Target, the galactitol-specific phosphotransferase enzyme IIB component from the Terrabacteria group: MKKQIIVACGGGIATSTIIASKVEKILEDNKIDASIIQCRVSEIDSHKDNADLIISSANLKKDYGVPVLQAISFISGVGVEETRKKIIEILKK

Starting antibody Fv (chains numbered sequentially, heavy marked H:, light marked L:, target residues unprefixed): VH: QVQLVQSGAEVKKPGSSVKVSCKASGGFYGNDVINWVRQAPGQGLEWMGGIELMYGYTNYAQKFQGRVTITADKSTSTAYMELSSLRSEDTAVYYCARLGQDEETGELMGMVWGQGTTVTVSS VL: QSVLTQPPSASGTPGQRVTISCSGSSSNAGFRNLNWYQQLPGTAPKLLIYDYNKRPSGVPDRFSGSKSGTSASLAISGLQSEDEADYYCAALDVNKDERVFGGGIKLTVL

Predicted structure:
């Protein structure tokens, strides 16, 4: 079944674009069939029912009923491999 | 207002190690990264590596891989950088710098720097 | 590998506008979160501009950042003698996951 990933931004379009690009690379490298929806944090609830993973640079405190991953590592450069591993682990279940 | 306060100057012999501390006076918050950057006399700034404070993940510049170890102690809000196998060209001012994010937007901000720690390597 | 290139020096006179460049800093070169730092002699670097054009609280609005083509720029208007310092651009190289500093530029106020 095709997975769906939400990449959510609080305000910075450049930041969410980088996260989405990193996630696309991970999907390609690991042969994971998934789609990416970029939206604002305020719009997550509209998309969450079909989502397998929510990724944001922001620290999302709300329980969406879907795994949430903070991916600031893709922008800071620290913790990138650990974030990559978590994404793969969540999506290959 | 958060300040980074570093340990004092050190004089070291070649072949030894140095460990510099960096205390965040306002504590550690969120996913901020403590970066370590050095500056040799009359030279530019050079990134060495960093540690993410929430989970303790590290990343090192390729040039320093194998010689540098960066750690953090959440209970004291202190990060450490240890550089081993010191050489004279390691003489430099060593800075810690906190890279934070705007918690609401998730946008990455710039670095706020500690005062620097002079490490002199001489025989 | 990708390098942030700054001229070694620049100069200006009090009251004038000076622009300092950082070449090779475009997103096509894989750089993100480009910042500008001022380093006064004998002091730690201080943040002037983050993410190309954003100014932190407490930095005068005569400092501004921009990007055009393959370069980022720092502009200093109303140049003052206190602006004599070294200026560094820095960014994340997203392909290496390493922070990279430009070589720095010494600004002299004549």
């Amino acid at each position: 079944m095709k997975k769906q990933i939400i990449v959510a931004c609080g305000g910075g379009i450049a930041t969410s674009t980088i996260i989405a690009s990193k996630v696309e690379k991970i999907l390609e490298d690991n042969k994971i069939d998934a789609s990416i929806i970029q939206c604002r944090v305020s719009e997550i609830d509209s998309h969450k029912d079909n989502a397998d993973l929510i990724i944001s640079s922001a620290n999302l405190k709300k329980d969406y009923g879907v795994p949430v991953l903070q991916a600031i590592s893709f922008i800071s450069g620290v913790g990138v491999e650990e974030t990559r591993k978590k994404i793969i682990e969540i999506l290959k279940k | 207002q958060v300040q980074l306060v570093q340990s004092g100057a050190e004089v070291k012999k070649p072949g030894s190690s140095v460990k510099v501390s960096c205390k965040a006076s306002g504590g550690f918050y969120g996913n901020d990264v403590i970066n370590w950057v050095r500056q040799a006399p009359g030279q530019g700034l050079e990134w060495m590596g960093g540690i993410e404070l929430m989970y303790g993940y590290t990343n090192y510049a390729q040039k320093f891989q194998g010689r540098v170890t960066i750690t953090a102690d959440k209970s004291t809000s202190t990060a450490y950088m240890e550089l081993s196998s010191l050489r004279s060209e390691d003489t430099a001012v060593y800075y810690c710098a906190r890279l934070g994010q705007d918690e609401e937007t998730g946008e990455l901000m710039g670095m706020v720097w500690g005062q620097g720690t002079t490490v002199t390597v001489s025989s | 590998q990708s390098v942030l290139t700054q001229p070694p020096s620049a100069s200006g006179t009090p009251g004038q506008r000076v622009t300092i460049s950082c070449s090779g800093s475009s997103s096509n070169a894989g750089f993100r979160n480009l910042n500008w730092y001022q380093q006064l002699p004998g002091t730690a670097p201080k943040l002037l501009i983050y993410d190309y054009n954003k100014r932190p609280s407490g930095v005068p609005d005569r400092f501004s950042g921009s990007k055009s083509g393959t370069s980022a720029s720092l502009a200093i208007s109303g140049l003052q003698s206190e602006d004599e310092a070294d200026y560094y651009c820095a960014a994340l190289d997203v392909n290496k996951d390493e922070r990279v500093f430009g070589g720095g530029i010494k600004l002299t106020v004549l």

Every structure described here, and every gain, loss or neutral effect, is a computational estimate rather than a measurement.

## Mutant 1: H:Gln101 and L:Arg99

With H:glutamine 101 to tryptophan in CDR-H3 and L:arginine 99 to tryptophan in CDR-L3, affinity is estimated to be higher than that of the starting design. H:Trp101 still rests on Ile72 but lacks the glutamine's hydrogen bond to the Ser57 backbone. The hydrogen bond from L:99 moves from the backbone of Ile75 to that of Ser76, and H:Glu103 gains a main-chain bond with target Asn59.

Aromatic rings plausibly suit this largely nonpolar helical surface, though neither substitution can be credited alone. Both are carried forward as the running best.

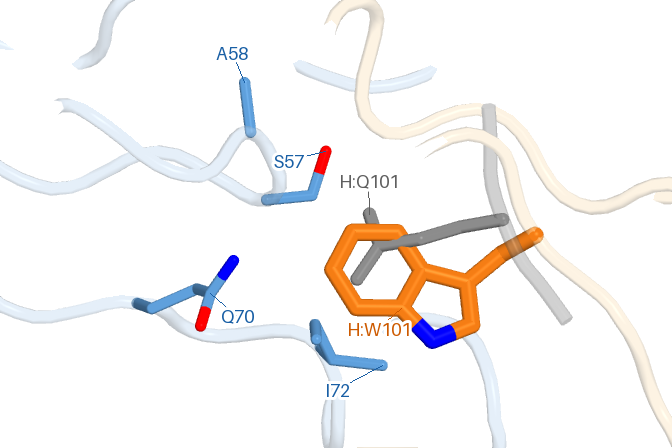
H:glutamine 101 to tryptophan, with the old side chain gray, the new one orange, and target Ser57, Ala58, Gln70 and Ile72 blue. Each close-up shows one of several predicted models, with close polar atoms joined by dashes; a bond that most other predictions lack is treated as absent in the text.

## Mutant 2: H:Tyr57

H:tyrosine 57 to arginine, in CDR-H2, brings a predicted decline in affinity from the running best. Arginine lies against Gly79 and Glu82, as tyrosine does, and adds a salt bridge to Glu82. The ion pair probably fails to repay the cost of desolvating and ordering a flexible side chain in place of a flat ring.

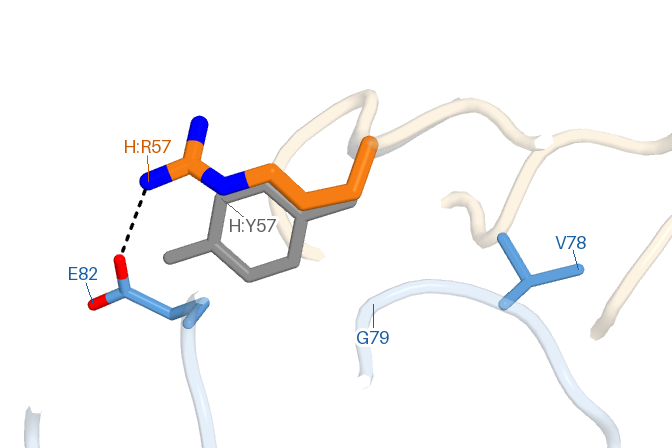
H:tyrosine 57 to arginine, beside target Val78, Gly79 and Glu82.

## Mutant 3: H:Asn59 and L:Asp97

Carrying H:asparagine 59 to serine in CDR-H2 and L:aspartate 97 to serine in CDR-L3, the modelled complex appears less stable than the running best. H:Ser59 stays against Val78 but hydrogen-bonds to the backbone of Gly79 instead of Gly77. L:Ser97 still touches Gly77, while giving up Val80 and the salt bridge to Lys22. The missing charge is a plausible cost, but the two substitutions cannot be separated, and other heavy-chain contacts also rearrange.

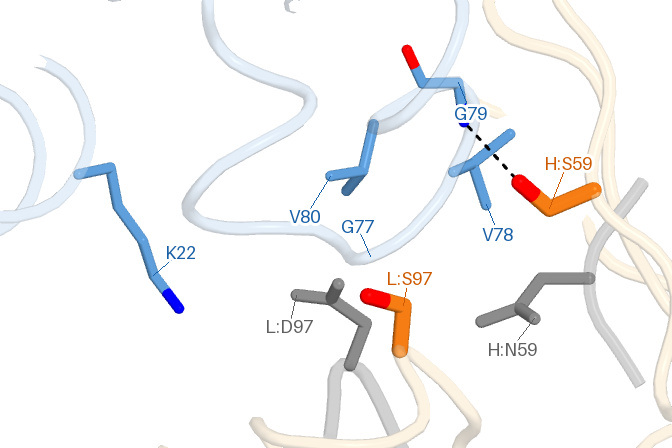
H:asparagine 59 to serine and L:aspartate 97 to serine, with target Lys22 and Gly77 through Val80.

## Mutant 4: H:Tyr57

As far as binding goes, H:tyrosine 57 to glutamate is predicted to be strongly detrimental. Glutamate still meets Gly79 and Glu82, but sets its negative charge close to that of Glu82. Repulsion, added to the loss of the ring, would explain why it fares worse than arginine. Tyrosine stays.

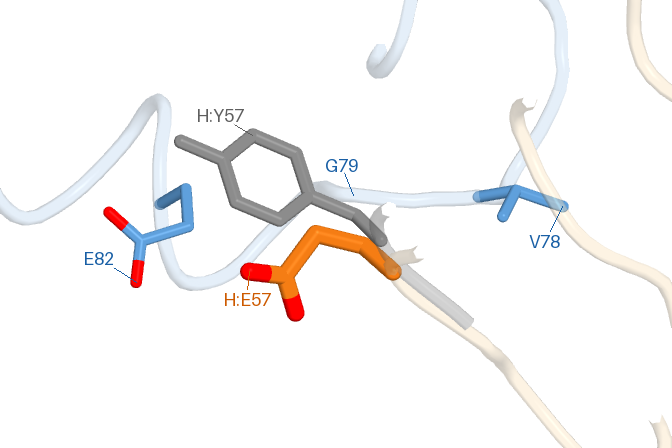
H:tyrosine 57 to glutamate, beside target Val78, Gly79 and Glu82.

## Mutant 5: H:Asn59

The affinity of the H:asparagine 59 to aspartate mutant is estimated to be lower than that of the running best. Like serine, aspartate keeps Val78 and trades the backbone of Gly77 for that of Gly79 as its hydrogen-bond partner. The antibody shifts on the target, and CDR-H3 loses main-chain bonds to target Ser57 and Asn59. Aspartate is charged and lacks the amide's donor group, so it may need a different fit against this loop.

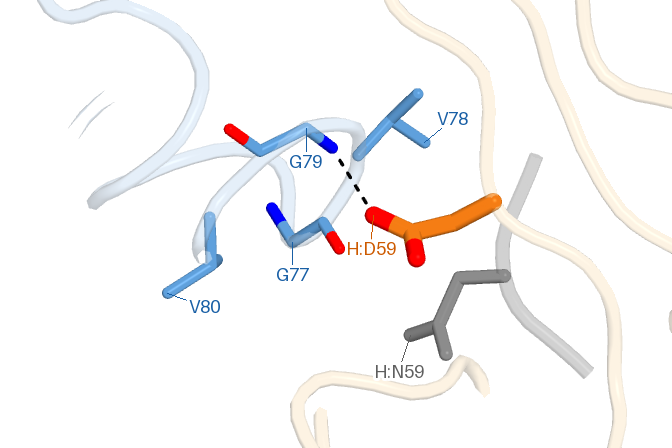
H:asparagine 59 to aspartate, with target Gly77, Val78, Gly79 and Val80.

## Mutant 6: H:Thr105

H:threonine 105 to serine, in CDR-H3, gives no real departure from the running best in computed affinity. Threonine leans on Gly10 and Gly11, whereas serine engages them through backbone-to-backbone hydrogen bonds. The methyl group seems dispensable beside this glycine-rich loop, but with no clear gain, threonine is retained.

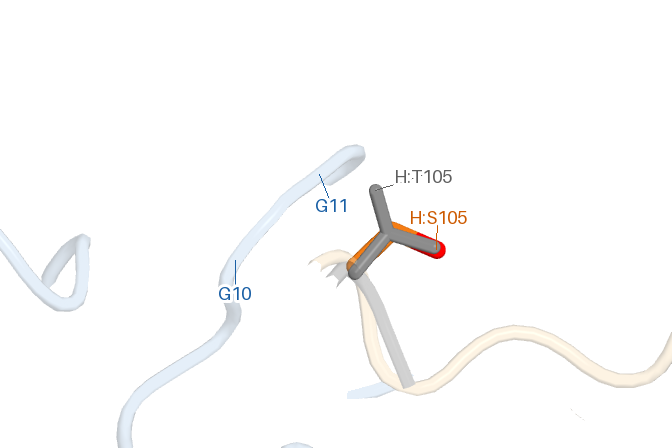
H:threonine 105 to serine, next to target Gly10 and Gly11.

## Mutant 7: H:Gly110

With H:glycine 110 to serine in CDR-H3, the modelled complex appears about as stable as the running best. Neither residue makes lasting contact with the target. Elsewhere, L:Asn33 gains a hydrogen bond to the Ile75 backbone while some of the antibody's leucine contacts with Ile75 and Ser76 lapse, changes that may offset each other. Glycine is kept.

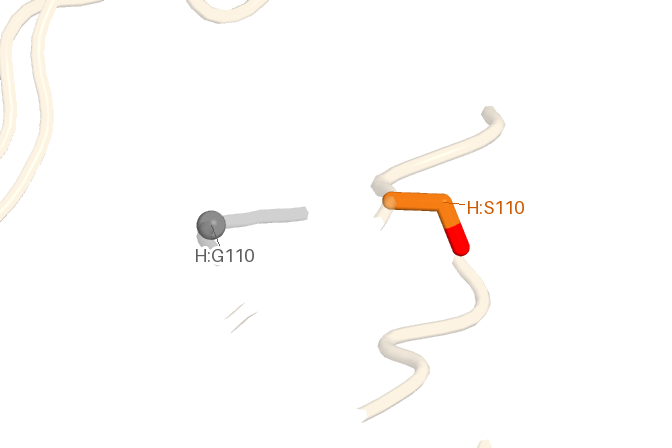
H:glycine 110 to serine, with the old binder overlaid on the new pose and no target residue near enough to draw.

## Mutant 8: H:Gly106 and L:Asp97

For binding, H:glycine 106 to isoleucine in CDR-H3 together with L:aspartate 97 to asparagine is predicted to be highly detrimental. Isoleucine touches Ala58, but glycine's backbone hydrogen bond to Ser57 disappears, as do the bonds from H:Glu103 to target Asn59 and from H:Glu107 to Gly12. L:Asn97 remains against Gly77 and Val80 without the Lys22 salt bridge. A branched residue may distort a turn that needs glycine, and the lost charge may add to the penalty; their shares are unknown.

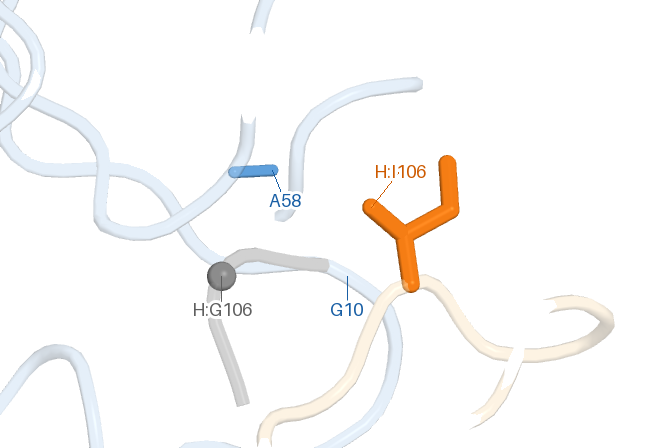
H:glycine 106 to isoleucine near target Gly10 and Ala58, with the old binder overlaid on the new pose.

## Mutant 9: L:Ala29

The affinity of the L:alanine 29 to serine mutant is estimated to be close to that of the running best. This CDR-L1 position has no persistent target contact in either form. H:Trp101 picks up contacts with Ser57, Ala58 and Gln70 without evident benefit, and the substitution is set aside.

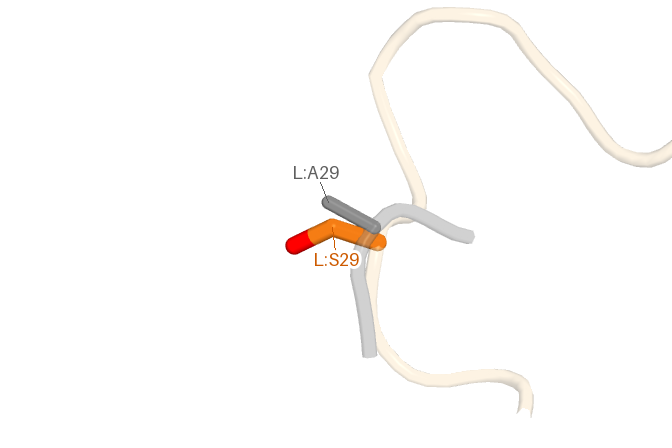
L:alanine 29 to serine, with no target residue close enough to show.

## Mutant 10: H:Gly50

H:glycine 50 to serine, in CDR-H2, lowers computed affinity relative to the running best. Both residues only graze Val78. H:Leu108 loses contact with Ile75, but that also happens in the neutral mutant 7, so the contacts do not explain the decline.

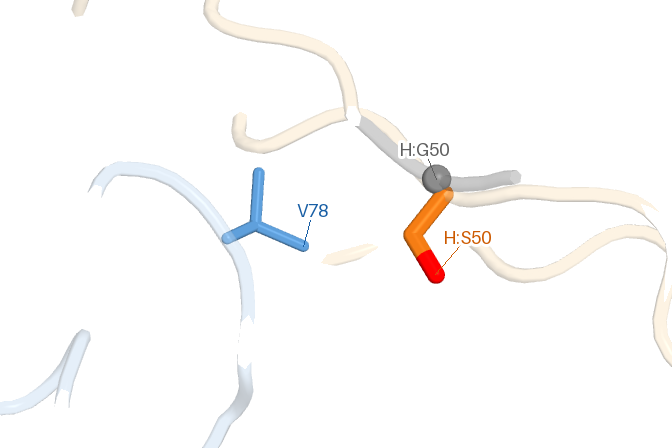
H:glycine 50 to serine, near target Val78.

## Mutant 11: H:Asn31

Carrying H:asparagine 31 to tyrosine in CDR-H1, the modelled complex appears more stable than the running best. Asparagine hydrogen-bonds to the strand residue Gln70 and touches Ile72; tyrosine lies across both. In CDR-H3, H:Trp101 now bonds to the Ser57 backbone and meets target Asn59, and H:Glu104 forms a salt bridge with Lys61. Broad coverage by a ring seems worth more here than the amide's hydrogen bond, perhaps helped by the adjustments in CDR-H3. This mutant becomes the running best.

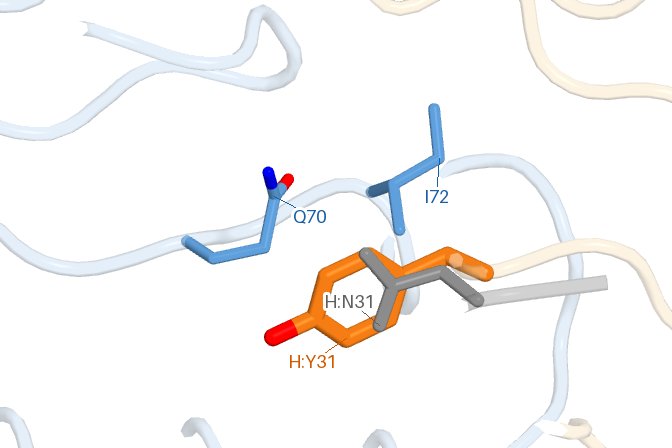
H:asparagine 31 to tyrosine, with target Gln70 and Ile72.

## Mutant 12: H:Val33

In terms of binding, H:valine 33 to leucine in CDR-H1 is expected to be detrimental. Leucine keeps valine's contact with Val78 and also reaches Ser76, while the salt bridge between H:Glu104 and Lys61 is lost. The longer side chain may crowd a site that valine already fills, so added contact need not mean a better fit.

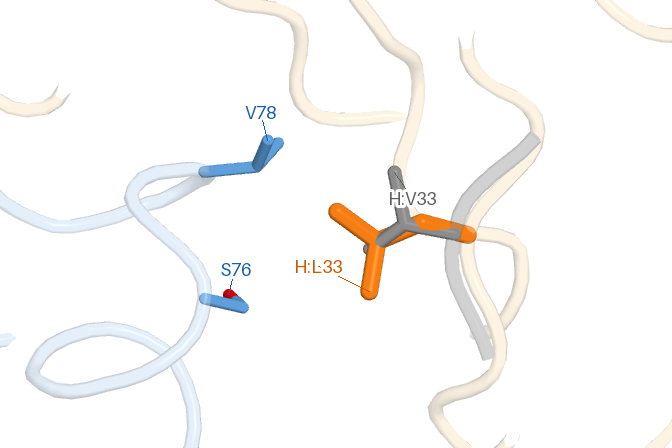
H:valine 33 to leucine, beside target Ser76 and Val78.

## Mutant 13: H:Asn59

With H:asparagine 59 to histidine, affinity is estimated to be near that of the running best. Histidine holds on to Val78 and drops the hydrogen bond to Gly77, which suggests that this bond is not essential. The declines seen with aspartate and the serine-containing pair may owe more to the switch toward Gly79 and the accompanying rearrangements. Asparagine remains.

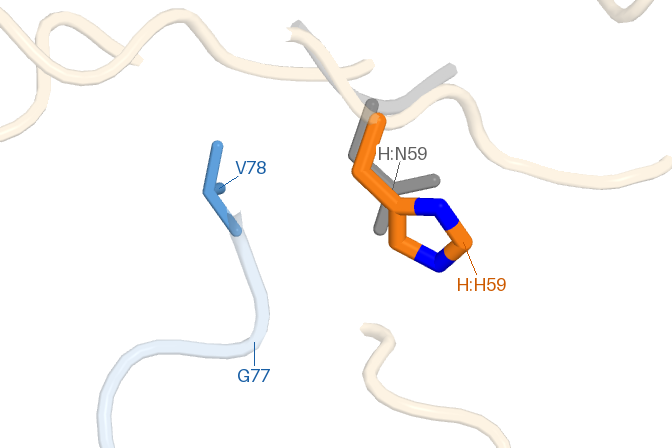
H:asparagine 59 to histidine, beside target Gly77 and Val78.

## Mutant 14: H:Thr105

H:threonine 105 to alanine brings a predicted fall in affinity from the running best. Threonine now rests on Gly11 and shares a main-chain hydrogen bond with it, whereas alanine scarcely reaches Gly10 or Gly11. H:Trp101 also loses its bond to Ser57, and H:Tyr31 its contact with Gln70. Since serine is tolerated in mutant 6, a hydroxyl may help position the loop, even though the bonds to these glycines come from the backbone.

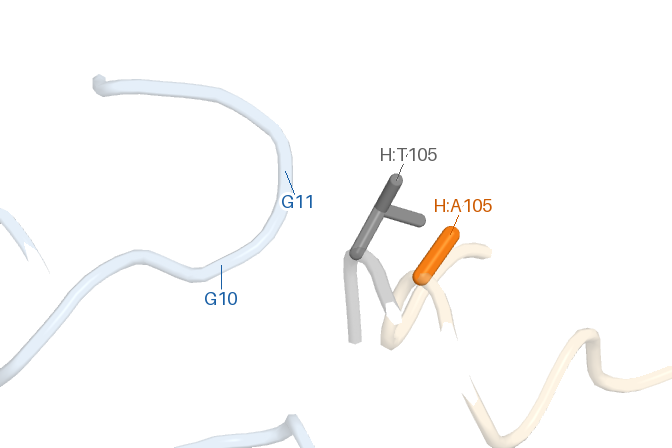
H:threonine 105 to alanine, next to target Gly10 and Gly11.

## Mutant 15: L:Arg32

With L:arginine 32 to isoleucine in CDR-L1, the modelled complex appears more stable than the running best. Arginine touches Ile18 and has no salt-bridge partner on the target. Isoleucine contacts both Ile18 and Ile75, and probably suits this hydrophobic patch between helices because it covers it without burying a charge. The substitution joins the running best.

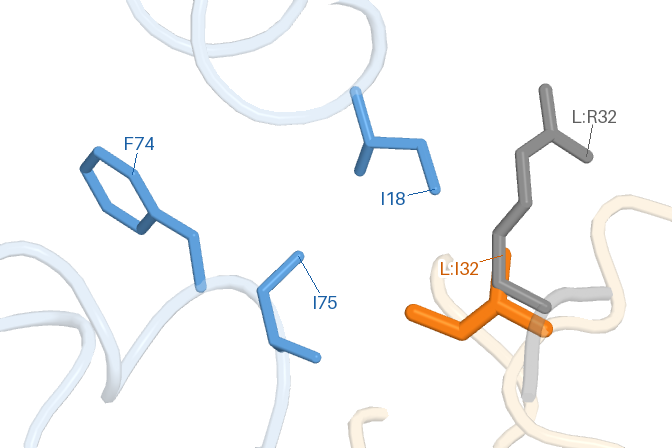
L:arginine 32 to isoleucine, with target Ile18, Phe74 and Ile75.

## Mutant 16: L:Val94

As far as binding goes, L:valine 94 to isoleucine in CDR-L3 is predicted to be neutral. Either residue hydrogen-bonds to Lys22 through its backbone, so the extra carbon has little to offer. The salt bridge from H:Glu104 to Lys61 disappears without clear cost, suggesting that it contributes little. Valine is retained.

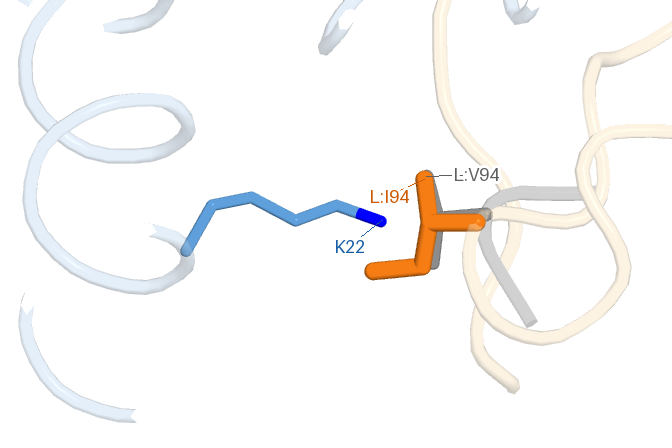
L:valine 94 to isoleucine, beside target Lys22.

## What the target asks of a binder

The best design overall is mutant 15, which carries H:Tyr31, H:Trp101, L:Ile32 and L:Trp99. It is predicted to bind far better than the starting design, and its interface is modelled with confidence.

Its sequence: VH: QVQLVQSGAEVKKPGSSVKVSCKASGGFYGYDVINWVRQAPGQGLEWMGGIELMYGYTNYAQKFQGRVTITADKSTSTAYMELSSLRSEDTAVYYCARLGWDEETGELMGMVWGQGTTVTVSS VL: QSVLTQPPSASGTPGQRVTISCSGSSSNAGFINLNWYQQLPGTAPKLLIYDYNKRPSGVPDRFSGSKSGTSASLAISGLQSEDEADYYCAALDVNKDEWVFGGGIKLTVL

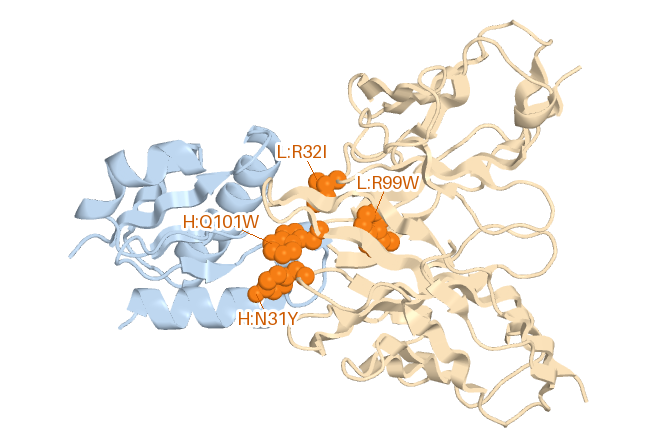
The whole final complex, with the target pale blue, the binder pale orange and side chains that differ from the start as orange spheres.

The predictions favor nonpolar coverage of Ile18, Ile72 and Ile75, with an aromatic ring at H:31 and a branched aliphatic residue at L:32, alongside the unchanged H:Leu108. The tryptophans at H:101 and L:99 are supported only as a pair, and only H:Trp101 figures among the final contacts.

Along Gly77 to Glu82, they favor tyrosine at H:57, compact valine at H:33, glycine at H:50, and asparagine or histidine at H:59. Beside the target's glycine-rich loop, they favor a small hydroxyl-bearing residue at H:105. H:Gly106 and the pairing of L:Asp97 with Lys22 appear worth preserving, although neither residue is varied alone.

The predictions argue against a charge of either sign at H:57, an acid at H:59, added bulk at H:33 or H:50, and alanine at H:105. On this surface, a new salt bridge or a longer reach does not by itself raise predicted affinity.